The starting design was a nanobody modelled against a DUF2188 domain-containing protein from Methylocystaceae. Residues are numbered sequentially along each chain, rather than by an antibody scheme.

Target: MATETIHIFQAWSAGKGNRLRAEAPIRFKSAAEAKGRAERGAEKFAGVVAISQVVDVDTGEVDENATVLFRAGRTPAEFGE

Starting nanobody: QVQLQESGGGLVQAGGSLRVSCAASGRTSSIKTTAWFRQAPGKEREFLAAMNVRGNTKYGDSVRGRFTISRDYAKNSVDLQLDGLRPEDTAVYYCAALELPLLYKFAEIYAYWGQGTQVTVSS

Computed backbone of the complex, before any changes:
Amino acid sequence: MATETIHIFQAWSAGKGNRLRAEAPIRFKSAAEAKGRAERGAEKFAGVVAISQVVDVDTGEVDENATVLFRAGRTPAEFGE
Amino acid sequence: QVQLQESGGGLVQAGGSLRVSCAASGRTSSIKTTAWFRQAPGKEREFLAAMNVRGNTKYGDSVRGRFTISRDYAKNSVDLQLDGLRPEDTAVYYCAALELPLLYKFAEIYAYWGQGTQVTVSS
Repeated sequence: MATETIHIFQAWSAGKGNRLRAEAPIRFKSAAEAKGRAERGAEKFAGVVAISQVVDVDTGEVDENATVLFRAGRTPAEFGE
Repeated sequence: QVQLQESGGGLVQAGGSLRVSCAASGRTSSIKTTAWFRQAPGKEREFLAAMNVRGNTKYGDSVRGRFTISRDYAKNSVDLQLDGLRPEDTAVYYCAALELPLLYKFAEIYAYWGQGTQVTVSS
């Protein structure tokens, strides 16, 4: 069992119509870097999220405890937010 | 970019079964995890199952043993078999995709989502 803490930034841009276009996810070395990227991206993108979580890198299993570091704007999972 | 389309929803009697399918189009090689969620009116979106490109799976606690996620290579889809359906399973069923092979249960990280397919279970 090989575990890591992974810090991820995901963003969406406005596409044609009401659709969101996903950007490629970005990993960061720390929670602070991922959070800062999402905070700066909140003006630039239609929606952003930063998440930190412990994962098993061999299987992709994710620990039950996860942290949403920052979330803003429109994401496809949360209409009207 | 990736587009997801669900199919297979409908009306079914309690105790019955349905299979819902998630077909992807566009840049599908970027998809590393596909997941199923559902949302009933007035409720939060609920994680059901996920499968990554390595074949590892994760199930939500409320559906363990009743729902099965699988890859259908003939249809090039990721399917969710819904068995033992109850009226409480009535919801819109959504597929979602992620460009990382992580079996996340958090809807917020999933980059792509389908429009959803309605499943209605009558008593």

The nanobody sat on the target mainly through CDR3. Its L100, L102, Y104 and I109 lay against strands carrying target I8, I51, Q53 and V55, while its L103 joined CDR2 along the target loop from V57 to E61. Nanobody K58, K105 and E108 formed salt bridges with target E61, E64 and R71, respectively. Every structure here, and every rise, fall or lack of change in binding, was computed rather than measured. Each round changed the parent sequence, meaning the best nanobody so far.

In round 1, A111I sharply reduced predicted binding. This CDR3 alanine had hydrogen-bonded through its backbone to target W12, and the variant could not be placed reliably. A branched side chain may have been too bulky so near the target.

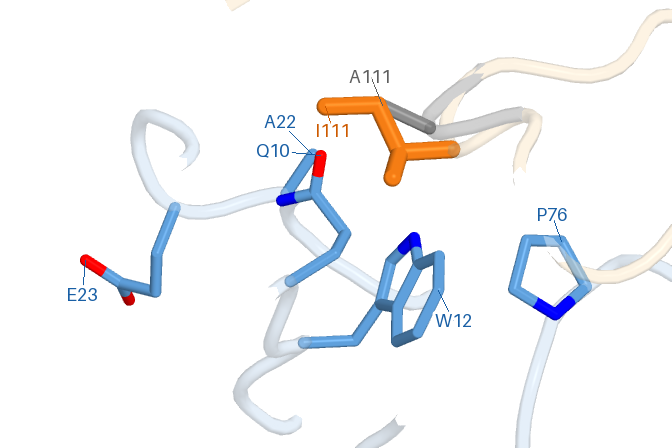
A111I laid onto the parent's pose near target W12 and A22, with the old side chain gray, the new one orange and target residues blue. Each close-up shows one of several predicted models, with close polar atoms joined by dashes; the discussion ignores those that don't recur across predictions.

Round 2 introduced E99P+E108D in CDR3, and computed binding went up. P99 kept the glutamate's contact with target P25 and added A24. D108 gave up the salt bridge to target R71 but rested on P76 and formed a backbone hydrogen bond to W12, still near the like charge of E78. Proline may have stiffened the loop, although neither change could be credited alone. Both were carried forward.

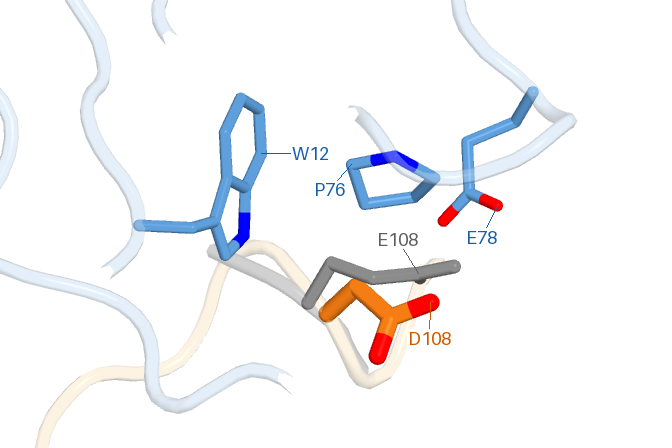
E108D near target W12, P76 and E78, with the old nanobody laid onto the new pose.

With R54G+Y104K in round 3, predicted binding fell steeply and no dependable pose emerged. R54 in CDR2 had only grazed target V57 and D58, whereas Y104 had hydrogen-bonded to target Q53 and lain against Q53 and V62. Losing the ring was a plausible cause, but glycine could also have loosened CDR2.

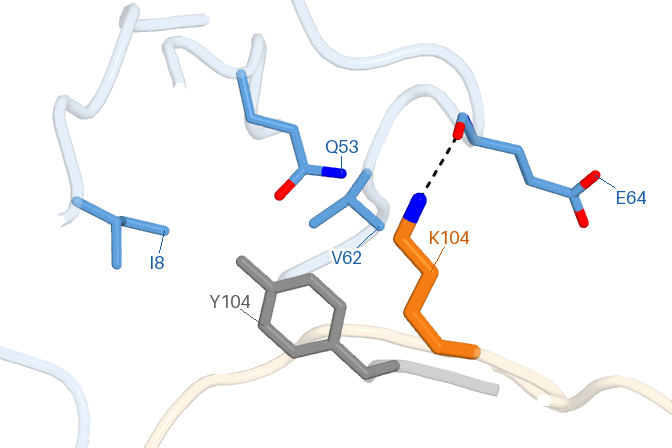
Y104K beside target I8, Q53, V62 and E64.

Round 4 tested Y104R, which reduced predicted binding. The arginine hydrogen-bonded to target Q10 instead of Q53 and lacked the tyrosine's packing. In this parent sequence, the new bond apparently did not repay those losses.

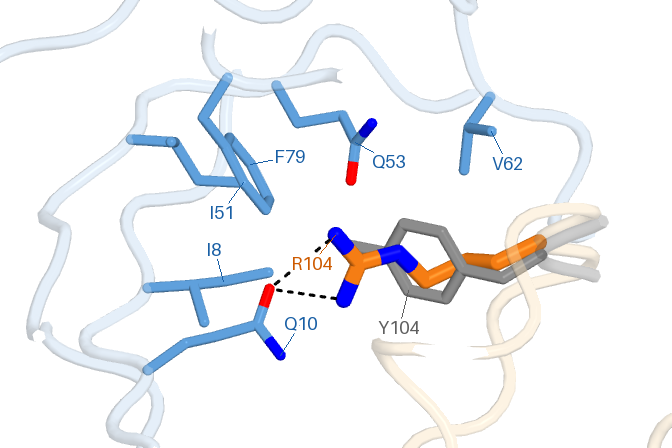
Y104R among target Q10, Q53 and V62.

After D108G in round 5, predicted binding was essentially unchanged, and the parent sequence stayed. Glycine preserved the backbone bond to target W12, losing both the contact with P76 and the like-charge pairing with E78. These effects may have cancelled, or the side chain may have mattered little.

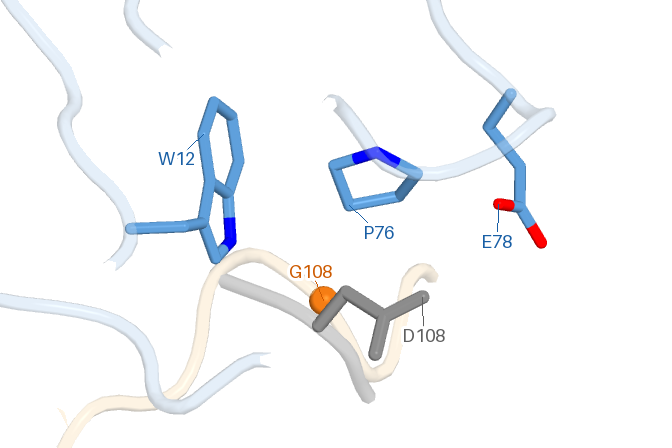
D108G near target W12, P76 and E78.

L103Y+D108S, in round 6, left computed binding about level and was not adopted. Y103 retained the backbone pairing with target G60, reached E61 and hydrogen-bonded to the backbone of T59. S108 kept the contacts with target W12 and P76, and replaced a likely repulsion from E78 with a hydrogen bond. A gain at one position could have masked a cost at the other.

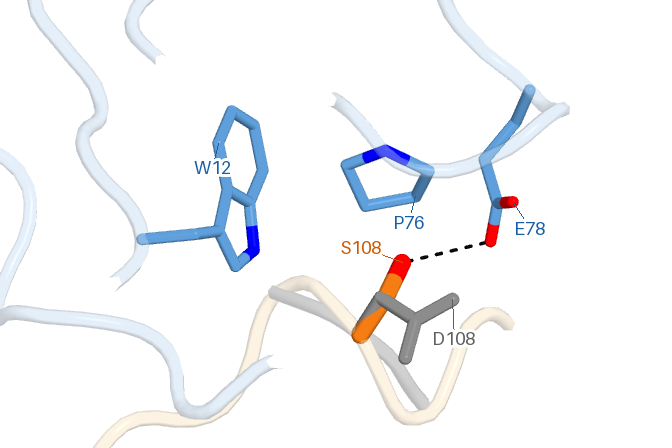
D108S near target W12, P76 and E78.

Round 7 made the CDR3 change I109M, and predicted binding improved. Both side chains lay against target F79, so the contacts did not explain the gain, though flexible, unbranched methionine may have fitted the ring better. M109 entered the parent sequence.

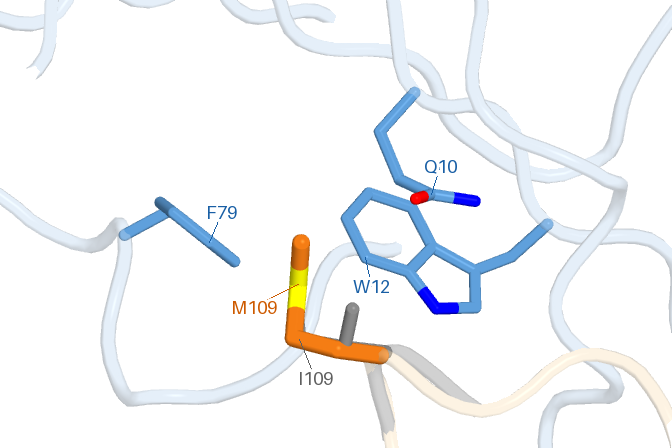
I109M beside target Q10, W12 and F79.

When round 8 tried L103Y alone, computed binding dropped sharply. Tyrosine maintained the contacts with target G60 and added packing and a hydrogen bond at E61, while nanobody P99 lost target A24. These contacts hardly accounted for so large a fall. The contrast with round 6 suggested that tolerance for tyrosine depended on position 108, position 109 or both.

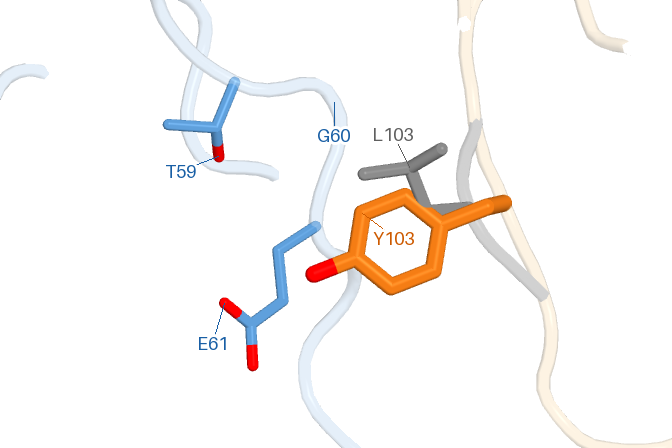
L103Y against target T59, G60 and E61.

In round 9, K58A+F106P reduced predicted binding. Alanine removed the CDR2 salt bridge to target E61. In CDR3, proline kept the phenylalanine's contact with target E78 but not E64, and neighboring K105 lost its salt bridge to E64. Weaker charge pairing with this acidic loop was a likely cause, though the two changes were not separated.

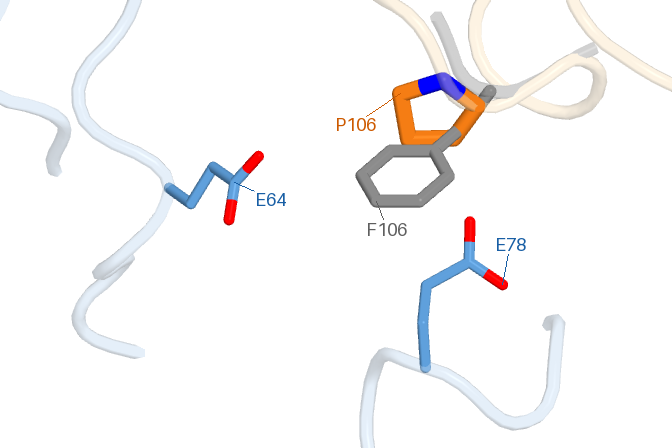
F106P near target E64 and E78.

Computed binding went far down with L103S+Y110V in round 10, and the complex could not be modelled with confidence. L103 had lain on target G60 and paired with its backbone, while Y110 had only brushed target A22. Serine may have offered too little nonpolar surface, or the tyrosine may have supported CDR3 itself.

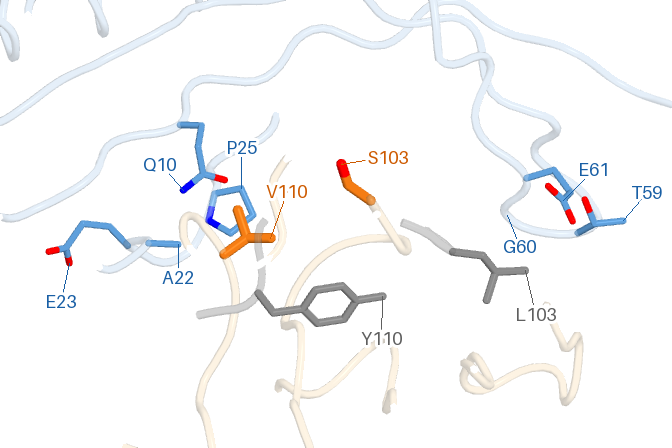
L103S+Y110V laid onto the parent's pose near target A22, T59, G60 and E61.

Round 11 brought P99A and a reduction in predicted binding. Proline had rested on target A24 and P25, whereas alanine made no lasting contact. The ring probably supplied both a fitting surface and a restraint on the loop.

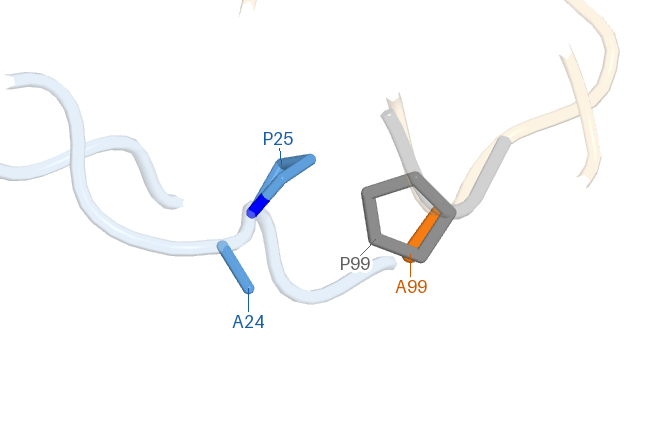
P99A beside target A24 and P25.

N52F+P101L greatly reduced predicted binding in round 12. In CDR2, phenylalanine could not make the asparagine's hydrogen bond to the backbone of target T59. In CDR3, L101 pressed on target G60, which proline had merely skimmed, but nanobody L102 left target V55 and V62 for I8. Either the lost bond or the displaced leucine could have been responsible.

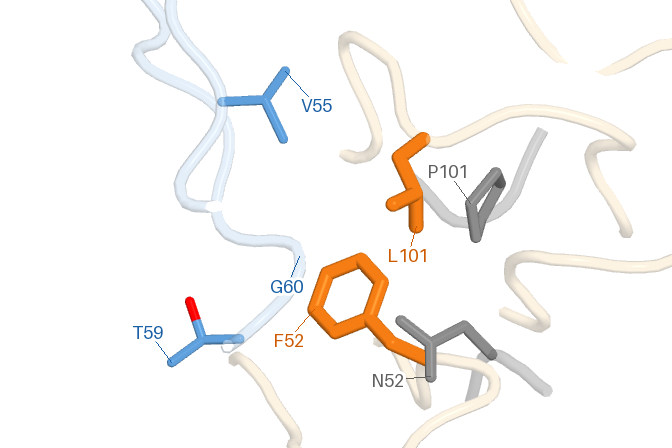
P101L and N52F near target V55, T59 and G60.

In round 13, L102A sent computed binding steeply down. Leucine had nestled among target I6, V55, G60 and V62, while alanine scarcely reached G60 and V62. This hydrophobic patch appeared to need a sizeable nonpolar side chain.

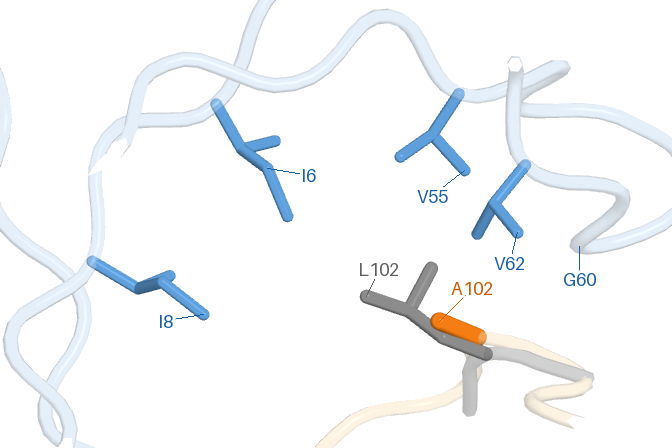
L102A among target I6, V55, G60 and V62.

Round 14 combined P101Q+M109S, and predicted binding was much reduced. The pose shifted, with Q101 settling on target V55 and V62 and nanobody L102 moving off target V55. S109 made only glancing contact with target F79, where methionine had packed. Both changes put polar groups near hydrophobic surfaces, so either might have been costly.

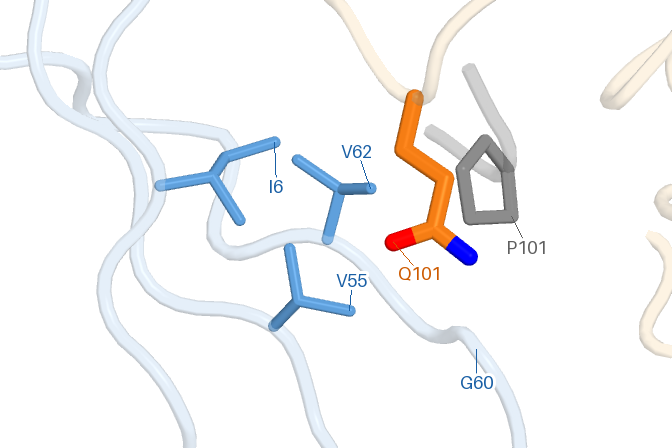
P101Q near target V55 and V62, with the old nanobody laid onto the new pose.

A large fall in computed binding followed L103G in round 15. The packing and backbone pairing with target G60 gave way to a faint contact, and nanobody K58 and K105 lost their salt bridges to target E61 and E64. Glycine can form backbone hydrogen bonds, so leucine had probably helped by holding the loop in position.

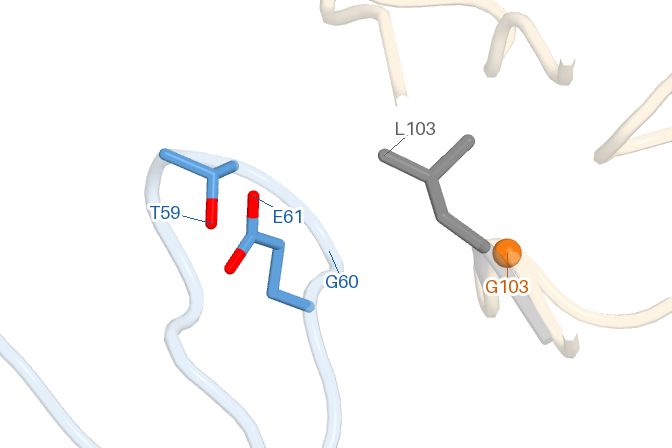
L103G beside target T59, G60 and E61.

Round 16 returned to Y104R, and predicted binding improved. Arginine lost the tyrosine's packing but preserved its hydrogen bond to target Q53, while nanobody L103 gained target E61 and A111 regained target A24. The parent differed from that of round 4 only by I109M, suggesting that methionine allowed arginine a better placement. R104 was carried forward.

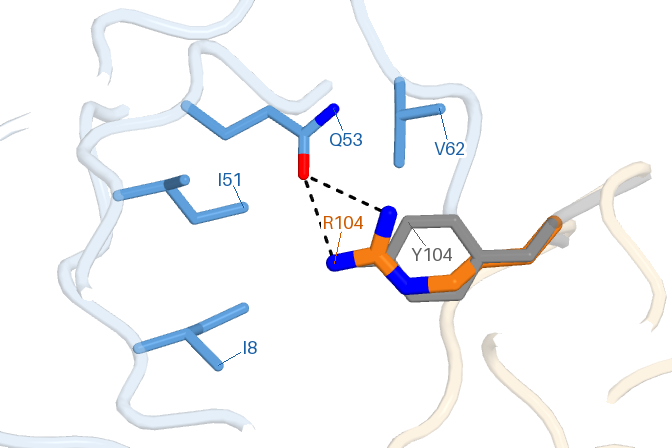
Y104R among target I51, Q53 and V62.

With L102D+L103I in round 17, predicted binding was strongly reduced. D102 touched target I6 but lost V55 and V62. I103 kept the backbone bond to target G60 without leucine's packing on G60 and E61, and nanobody N52 lost its bond to target T59. A charge on the hydrophobic patch was probably unfavorable, though isoleucine may have contributed.

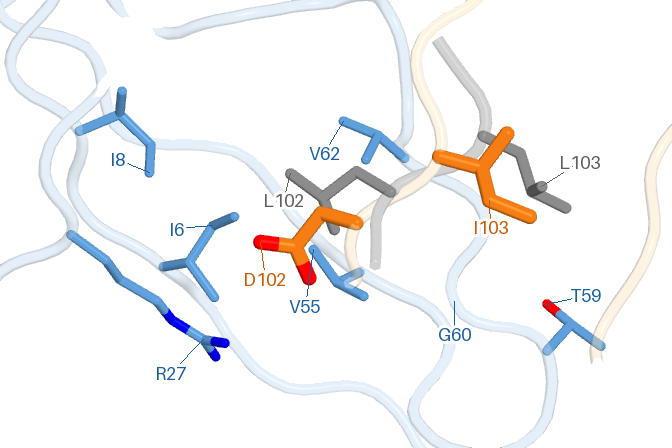
L102D+L103I near target I6, V55, G60 and V62.

The best design carried E99P+Y104R+E108D+I109M. Its predicted binding was greatly improved over the start, and its interface was modelled with confidence.

Final nanobody: QVQLQESGGGLVQAGGSLRVSCAASGRTSSIKTTAWFRQAPGKEREFLAAMNVRGNTKYGDSVRGRFTISRDYAKNSVDLQLDGLRPEDTAVYYCAALPLPLLRKFADMYAYWGQGTQVTVSS

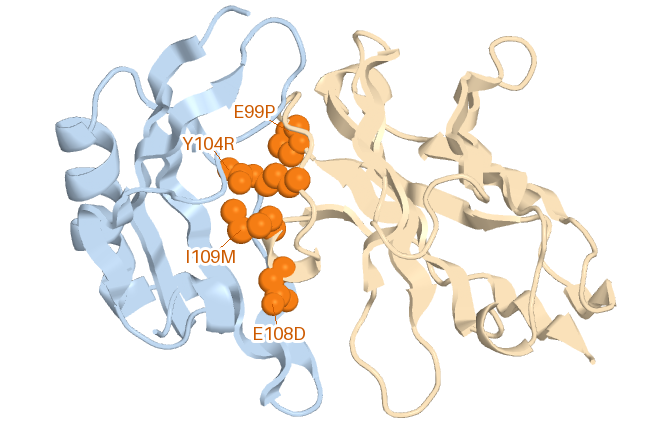
The final complex, with the target pale blue, the nanobody pale orange and the changed side chains as orange spheres.

For this target, the predictions favored a CDR3 with hydrophobic side chains in specific places: L102 on target I6, V55 and V62, L103 on target G60, P99 against target P25 and M109 against target F79. Nanobody position 104 was best served by a hydrogen-bonding partner for target Q53, with arginine preferred only alongside M109. Position 108 accepted several small residues, all keeping the backbone bond to target W12. Paired changes gave weaker support for retaining nanobody P101, N52 against target T59, and K58 and F106 near target E61 and E64. The predictions disfavored shrinking or charging position 102, replacing L103, and adding bulk at position 111, where alanine was preferred to isoleucine.